Designing a minibinder for small ribosomal subunit protein bS16

The target is small ribosomal subunit protein bS16 from Chloroflexota: MVRIRLARVGLKKQPTYRIVVTDKRNQRDGKPMEIIGHYNPRTRPDTDVVDEARALYWLSVGAQASEAVESIFKRTGTLDRFARLKSKEATLEELVAEWESEERELPDPRTNYPAPAAGESKQKAREAARVAAEEAALTEAE

The starting binder is: SEREEAFERFLELLRELYKRRGKLSEAEIERKIRVARRMFKNYIRSGGIDLAEFMDFVASMFQQ

The predicted pose of the binder on its target:
Amino acid sequence: MVRIRLARVGLKKQPTYRIVVTDKRNQRDGKPMEIIGHYNPRTRPDTDVVDEARALYWLSVGAQASEAVESIFKRTGTLDRFARLKSKEATLEELVAEWESEERELPDPRTNYPAPAAGESKQKAREAARVAAEEAALTEAE
Amino acid sequence: SEREEAFERFLELLRELYKRRGKLSEAEIERKIRVARRMFKNYIRSGGIDLAEFMDFVASMFQQ
């Protein structure tokens, strides 16, 4: 049985999640079959990031999404696209092309939610990008 | 923006790393790059403030 569920990453006090595809019968070392998304419930709006091509593929072959993942897929429009796939209104390739070309309009976080501390969000992003670039360079050197 | 520039540099590093490793075809690498850019737009627009965690997720997509 193939399932789509959330896997916690990060520290217990600061949970973020990956959306993962698993097969409960044949997990060799606990690794998921595929990682298809990122979910951060600490942001407003929630960070819902889904690789639609892979999500639609797994759904099409019968993978079962958990209740939490279904809620994410509802917000991202993935369930609506899957319904169109099931009813044969569109092919997988057409739905993926639609998703790739889509410009998603989300509310400005500062408008709809308490903003991060003033002046910190942009500076933190710049520092995180520097750190990530340094970490990627170190990985390459290996 | 500066975050976009940083993310594009990160993607270029991943492209070169996995191109040298040879386990993924160039077409698959470019697909993952295209998908990563698409998801980055959603990440930024949905209030993503922890770019390092998002970049780790993107890197994990290439490790599959």
């Amino acid at each position: 049985m193939v399932r789509i569920r959330l896997a916690r990453v990060g520290l217990k006090k600061q949970p973020t999640y990956r959306i993962v595809v698993t097969d409960k019968r044949n997990q060799r070392d606990g690794k998921p079959m595929e990682i298809i998304g990122h979910y951060n419930p600490r942001t407003r709006p929630d960070t819902d990031v889904v690789d639609e091509a892979r999500a639609l593929y797994w759904l099409s072959v019968g993978a079962q999404a958990s209740e939490a993942v279904e809620s994410i897929f509802k917000r991202t429009g993935t369930l609506d696209r899957f319904a169109r796939l099931k009813s044969k209104e569109a092919t997988l390739e057409e739905l993926v092309a639609e998703w790739e070309s889509e410009e998603r309009e989300l509310p400005d976080p500062r408008t709809n939610y308490p903003a991060p501390a003033a002046g910190e969000s942009k500076q933190k992003a710049r520092e995180a990008a520097r750190v990530a670039a340094e970490e990627a360079a170190l990985t390459e050197a290996e | 923006s500066e975050r976009e520039e940083a993310f594009e540099r990160f993607l270029e590093l991943l492209r070169e790393l996995y191109k040298r490793r040879g386990k993924l075809s160039e077409a698959e690498i470019e697909r993952k790059i295209r998908v990563a850019r698409r998801m980055f737009k959603n990440y930024i627009r949905s209030g993503g403030i922890d770019l390092a965690e998002f970049m780790d997720f993107v890197a994990s997509m290439f490790q599959q």

Every structure, and every gain, loss or tie described here, is computed rather than measured.

Round 1. The starting design, our first baseline, receives F10Y+A52R+E53D+F57K. On binder helix 3, F57 lies along target strand I35–H38, E53 meets target T16 and R42, and A52 has no stable partner. F10, on helix 1, touches target A136. Predicted binding is reduced. The variant cannot be placed reliably, so its contacts are unknown, although lysine may be a poor substitute for a ring covering a strand.

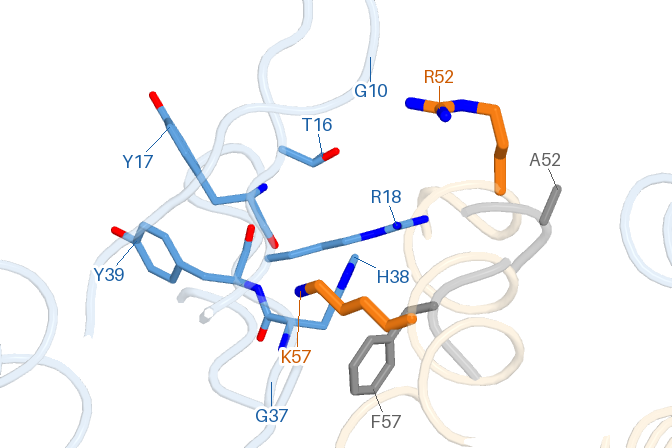
F57K and A52R overlaid on the baseline pose near target T16, R18 and H38, with old side chains gray, new ones orange and target residues blue. The close-ups each come from a single predicted structure, whose polar contacts are dashed; the text counts only contacts that most of the models share.

Round 2. In L13R+Y43F+R45L, the old residues are all peripheral: L13 on helix 1 grazes target A137 and E140, while on helix 2, Y43 skims target T47 and V49, and R45 the region around target R104. The calculation strongly favors this set, which becomes the baseline. In a shifted pose, R13 forms a salt bridge with target E135, F43 meets target H38 and L45 meets target L106. Binder I49, D50 and A52 also gain contacts. Charge pairing and nonpolar packing may both contribute.

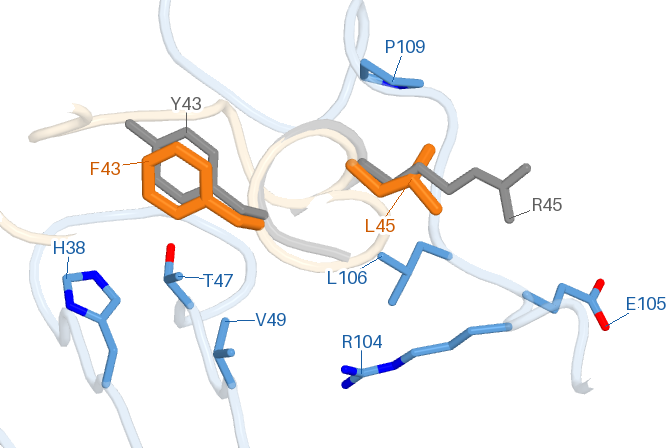
R45L and Y43F with target H38, V49, R104 and L106.

Round 3. Next is N42Q+A52G+M55Q+S60E. N42 on helix 2 touches target R104; on helix 3, A52 meets target R130, M55 meets target V131 and E134, and S60 brushes target I35. Predicted binding is improved, and the changes are kept. The pose shifts, with Q42 resting on target V49 and hydrogen-bonding to the V50 backbone, and E60 pairing with target R18. Contacts at binder positions 43, 45, 50, 52 and 55 fade, while F57, M61 and Q64 gain some. A closer fit to the target's strands plausibly outweighs the losses.

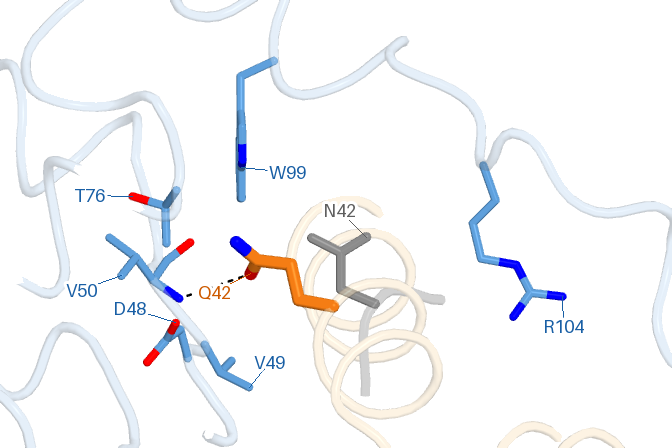
N42Q with target V49, V50, W99 and R104.

Round 4. E60F replaces the glutamate paired with target R18. Predicted affinity is much lower. F60 still touches R18, but the pose shifts, separating binder F57 from R18 and binder V35 from target D51. This isolated change suggests that the arginine needs an opposite charge more than a packing surface.

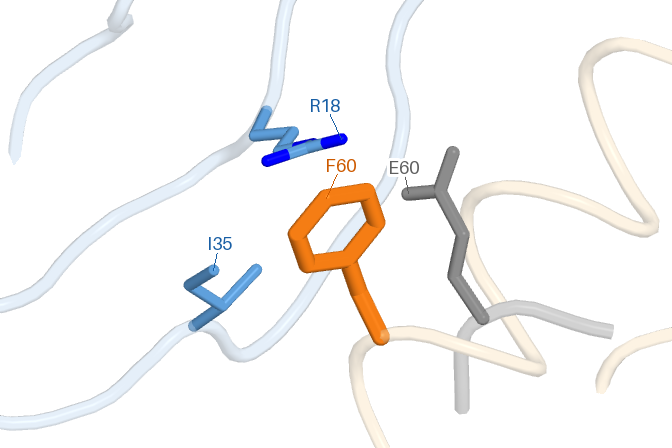
E60F beside target R18 and I35.

Round 5. R13K exchanges the helix 1 arginine resting against target E135. Predicted binding is essentially unchanged, and R13 stays. K13 makes no persistent contact, so this interaction probably contributes little.

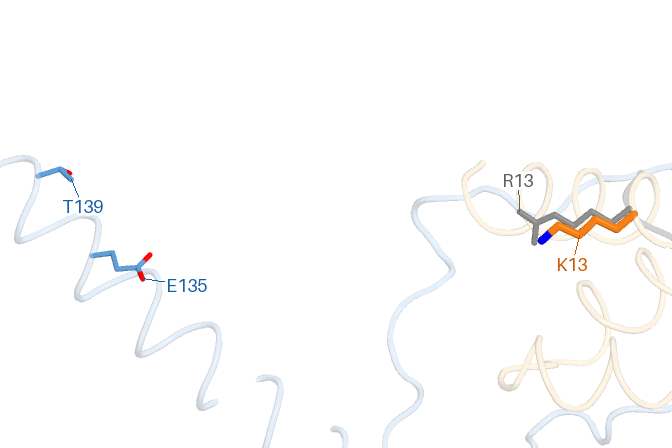
R13K near target E135 and T139.

Round 6. V35T introduces a hydroxyl where helix 2 meets target D51 and W99. The prediction is about level, and V35 is retained. T35 keeps the same partners, likely because threonine shares valine's branched shape, and binder L45 picks up target L106.

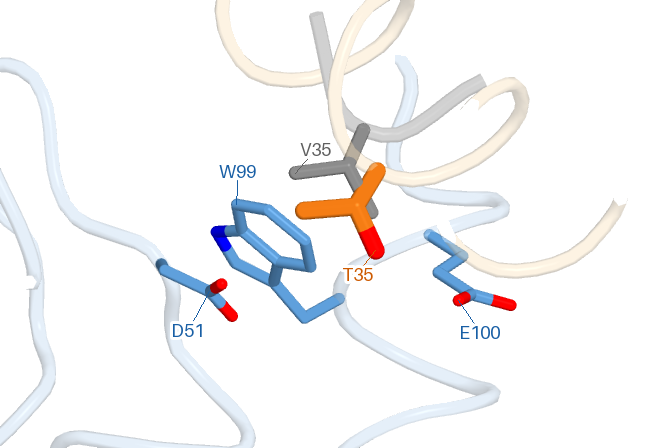
V35T with target D51, W99 and E100.

Round 7. L17R+Q42W+Q64L alters L17, a helix 1 residue with no regular partner, along with Q42 and terminal Q64, which hydrogen-bond to the target backbone at V50 and I35, respectively. The variant comes out far behind in the prediction. R17 remains unengaged, W42 touches target V49 and R104, and L64 touches target E34 and I35. The backbone bonds disappear as the pose shifts, suggesting that packing cannot replace the glutamine amides.

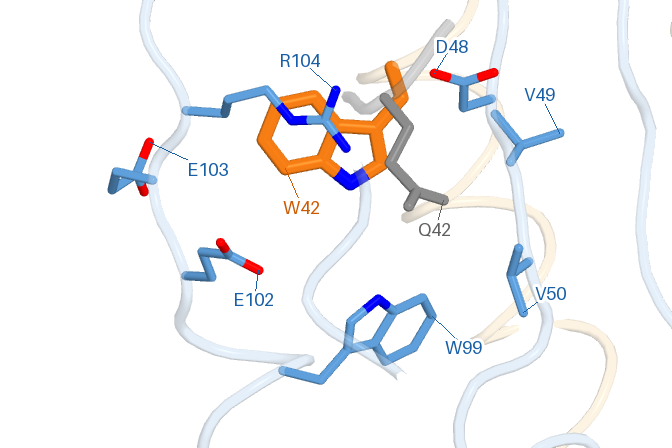
Q42W with target V49, V50, W99 and R104.

Round 8. Consider E2Q+R38W+L45S. R38 on helix 2 lies against target W99 and E100, bonds to the W99 backbone and forms a salt bridge with E102. L45 touches target R104, while binder E2 has no lasting contact. The set is strongly disfavored by the calculation. W38 meets target W99, E102 and R104 without those polar bonds, S45 makes only glancing contact, and Q2 stays free. Losing a positive charge beside acidic residues is a likely cost.

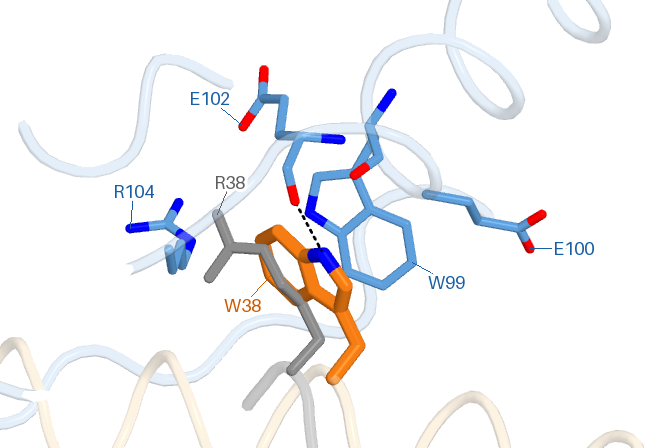
R38W among target W99, E100, E102 and R104.

Round 9. R34M+L45I+E60T changes R34 on helix 2, salt-bridged to target E100, together with L45 beside target R104 and E60 opposite target R18. Predicted binding is sharply reduced. In a shifted pose, M34 still touches target E100, I45 reaches target P107, and T60 hardly reaches R18. The missing charge pairs may explain this, consistent with round 4.

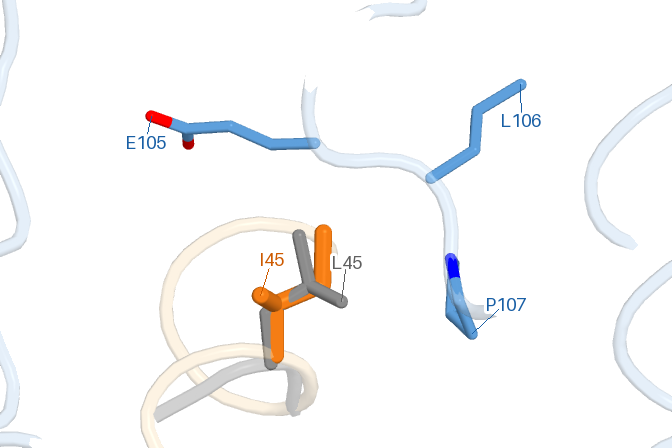
L45I near target E105, L106 and P107, with the old binder overlaid on the new pose.

Round 10. L17E puts an acid at a helix 1 position lacking stable target contact. It comes out ahead in the prediction and joins the baseline. The pose shifts, but E17 finds no regular partner either, so the contacts do not explain the gain.

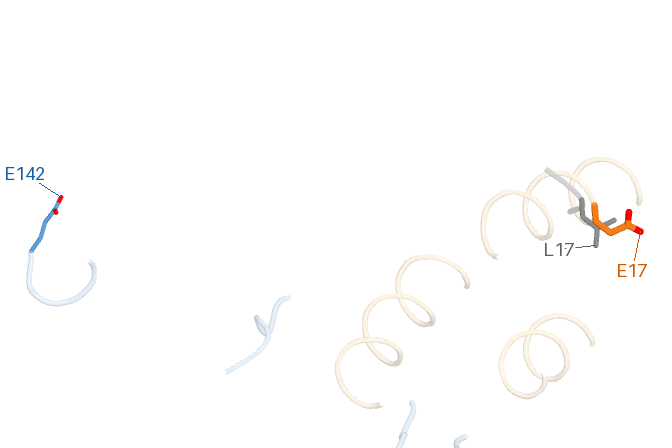
L17E with target E142.

Round 11. M39L+Q42M+E53Q involves M39 on helix 2, nestled against target V49, V50, D51 and W99; Q42, bonded to the target V50 backbone; and E53, which bonds to target T16 and touches H38. Predicted affinity is lower. L39 loses target V50, M42 touches V50 without a hydrogen bond, and Q53 keeps T16 but loses H38. Binder V35 also disengages. Even similarly sized replacements seem to disturb this fit.

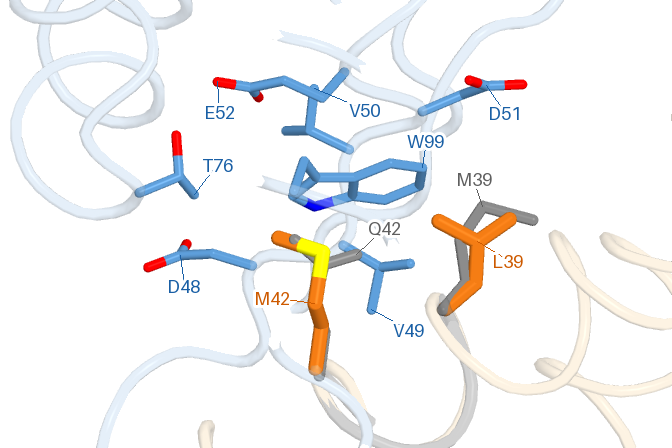
Q42M and M39L with target V49, V50, D51 and W99.

Round 12. With M39F+S46N+F57L+E60F, helix 2 changes at M39, beside target W99, and S46, which touches target T47 and bonds to the D48 backbone. On helix 3, F57 covers target I35–H38 and shares target R18 with E60. The calculation strongly disfavors the combination. The pose shifts: F39 retains only target V49 and W99, N46 disengages, L57 reaches only target H38, and F60 lacks the salt bridge. Binder Q42 also lets go, so the damage is probably distributed.

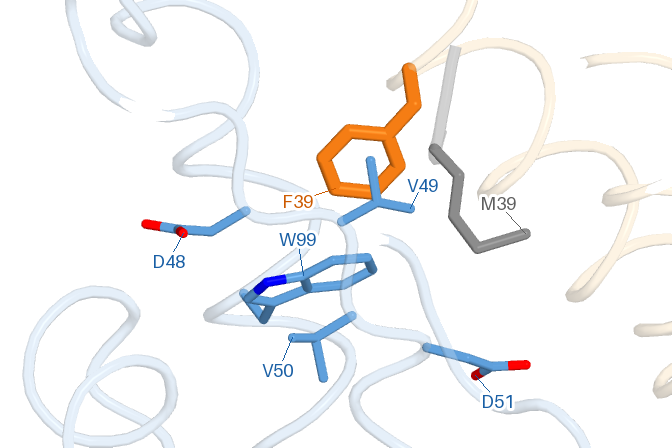
M39F with target V49, V50, D51 and W99.

Round 13. V35L+R38W+F57I+Q64M replaces V35 and R38, both against target W99, and F57 and Q64, both against target I35. Predicted binding is greatly reduced. The binder adopts a different pose, with L35 on target D51, W38 on target L106, I57 on target H38 and M64 free. Altering anchors on both helices may remove what holds the earlier orientation.

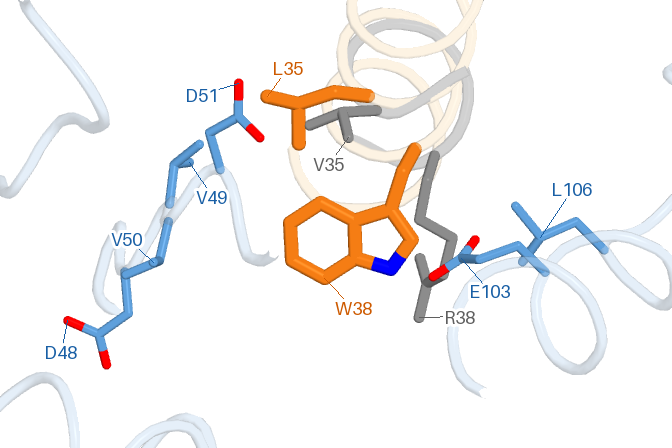
R38W and V35L near target D51, E103 and L106, with the old binder overlaid on the new pose.

Round 14. R38L+F43W+E53P+F57L affects R38, paired with target E102; F43, loosely beside target T47 and V49; and E53 and F57, which share target H38. This variant falls far behind in the prediction. No dependable placement emerges. Possible causes include the lost arginine, the lost ring at position 57 and proline's tendency to disrupt helices.

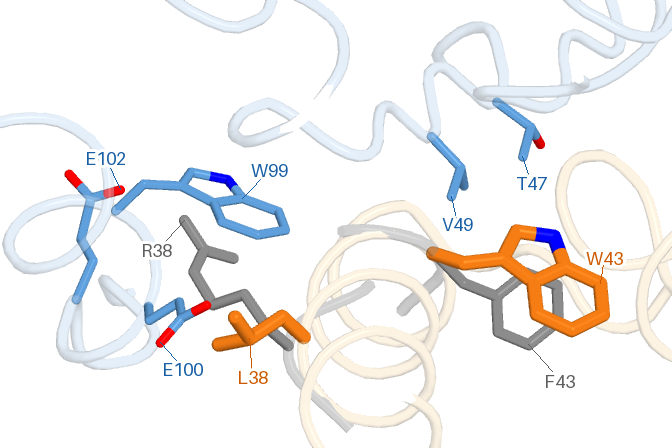
R38L and F43W overlaid on the baseline pose near target T47, V49, W99 and E102.

Round 15. In M39H+G47T+F57L+Q64V, M39 starts against target V49–D51 and W99, loop residue G47 skims the region around target R44, and F57 and Q64 hold the target's I35 strand. Predicted affinity is much lower. In the shifted pose, H39 and T47 bond to the target backbone at V50 and R44. However, H39 misses target W99, L57 keeps only target H38, and binder positions 42 and 64 lose their hydrogen bonds. The new bonds apparently cannot compensate.

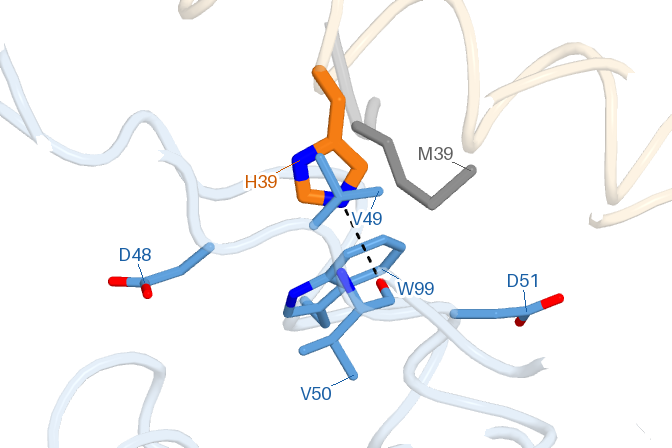
M39H with target V49, V50, D51 and W99.

Round 16. Q42F+I44L+E53K+Q64E changes the unengaged I44 on helix 2, plus Q42, E53 and Q64, which hydrogen-bond to target V50, T16 and I35, respectively. Predicted binding is heavily reduced. F42 and K53 only graze the target, while L44 and E64 have no stable partners. Lost hydrogen bonds are a plausible cause: neither phenylalanine nor charged glutamate can donate one through its side chain as glutamine does.

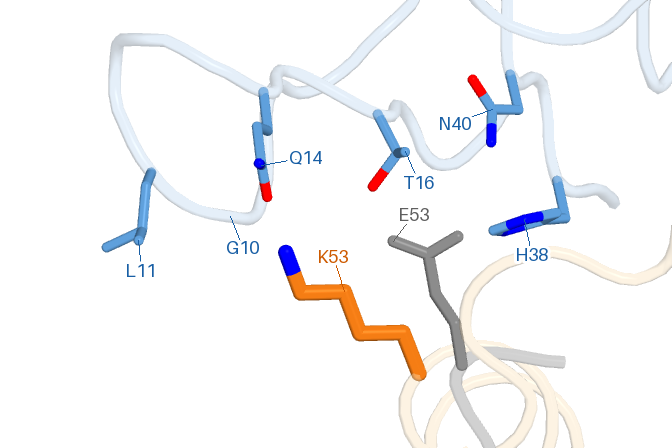
E53K near target Q14, T16 and H38.

The best design carries L13R+L17E+N42Q+Y43F+R45L+A52G+M55Q+S60E, from rounds 2, 3 and 10. Its modelled interface is confident, and its predicted binding is greatly improved over the start.

Its sequence is: SEREEAFERFLERLREEYKRRGKLSEAEIERKIRVARRMFKQFILSGGIDLGEFQDFVAEMFQQ

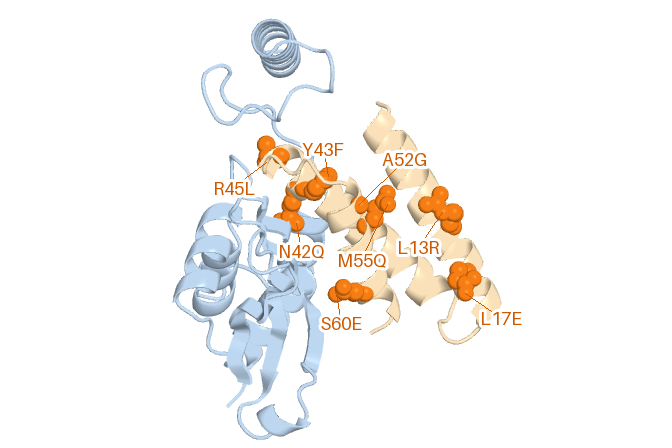
The final complex, with the target pale blue, the binder pale orange and side chains that differ from the start as orange spheres.

The predictions favor a binder whose helices 2 and 3 cover the target's strands and the acidic surface around target W99. On helix 2, they favor a small branched residue at 35, flexible nonpolar M39 against target V49 and W99, and positive R38 and K41 facing target E102 and E103. Binder Q42, S46 and terminal Q64 supply hydrogen bonds to the target backbone. On helix 3, the favored pattern is E53 at target T16, aromatic F57 across target I35–H38, and acidic E60 at target R18, with binder F54 and M61 adding packing.

Among these contacts, only positions 35 and 60 are tested alone; the others are inferred from combined changes or the modelled structure. Glutamate is also favored over leucine at binder position 17, for no evident reason. The calculations argue against exchanging the binder's central charge pairs or backbone-bonding amides for hydrophobic bulk, and against replacing M39 or F57.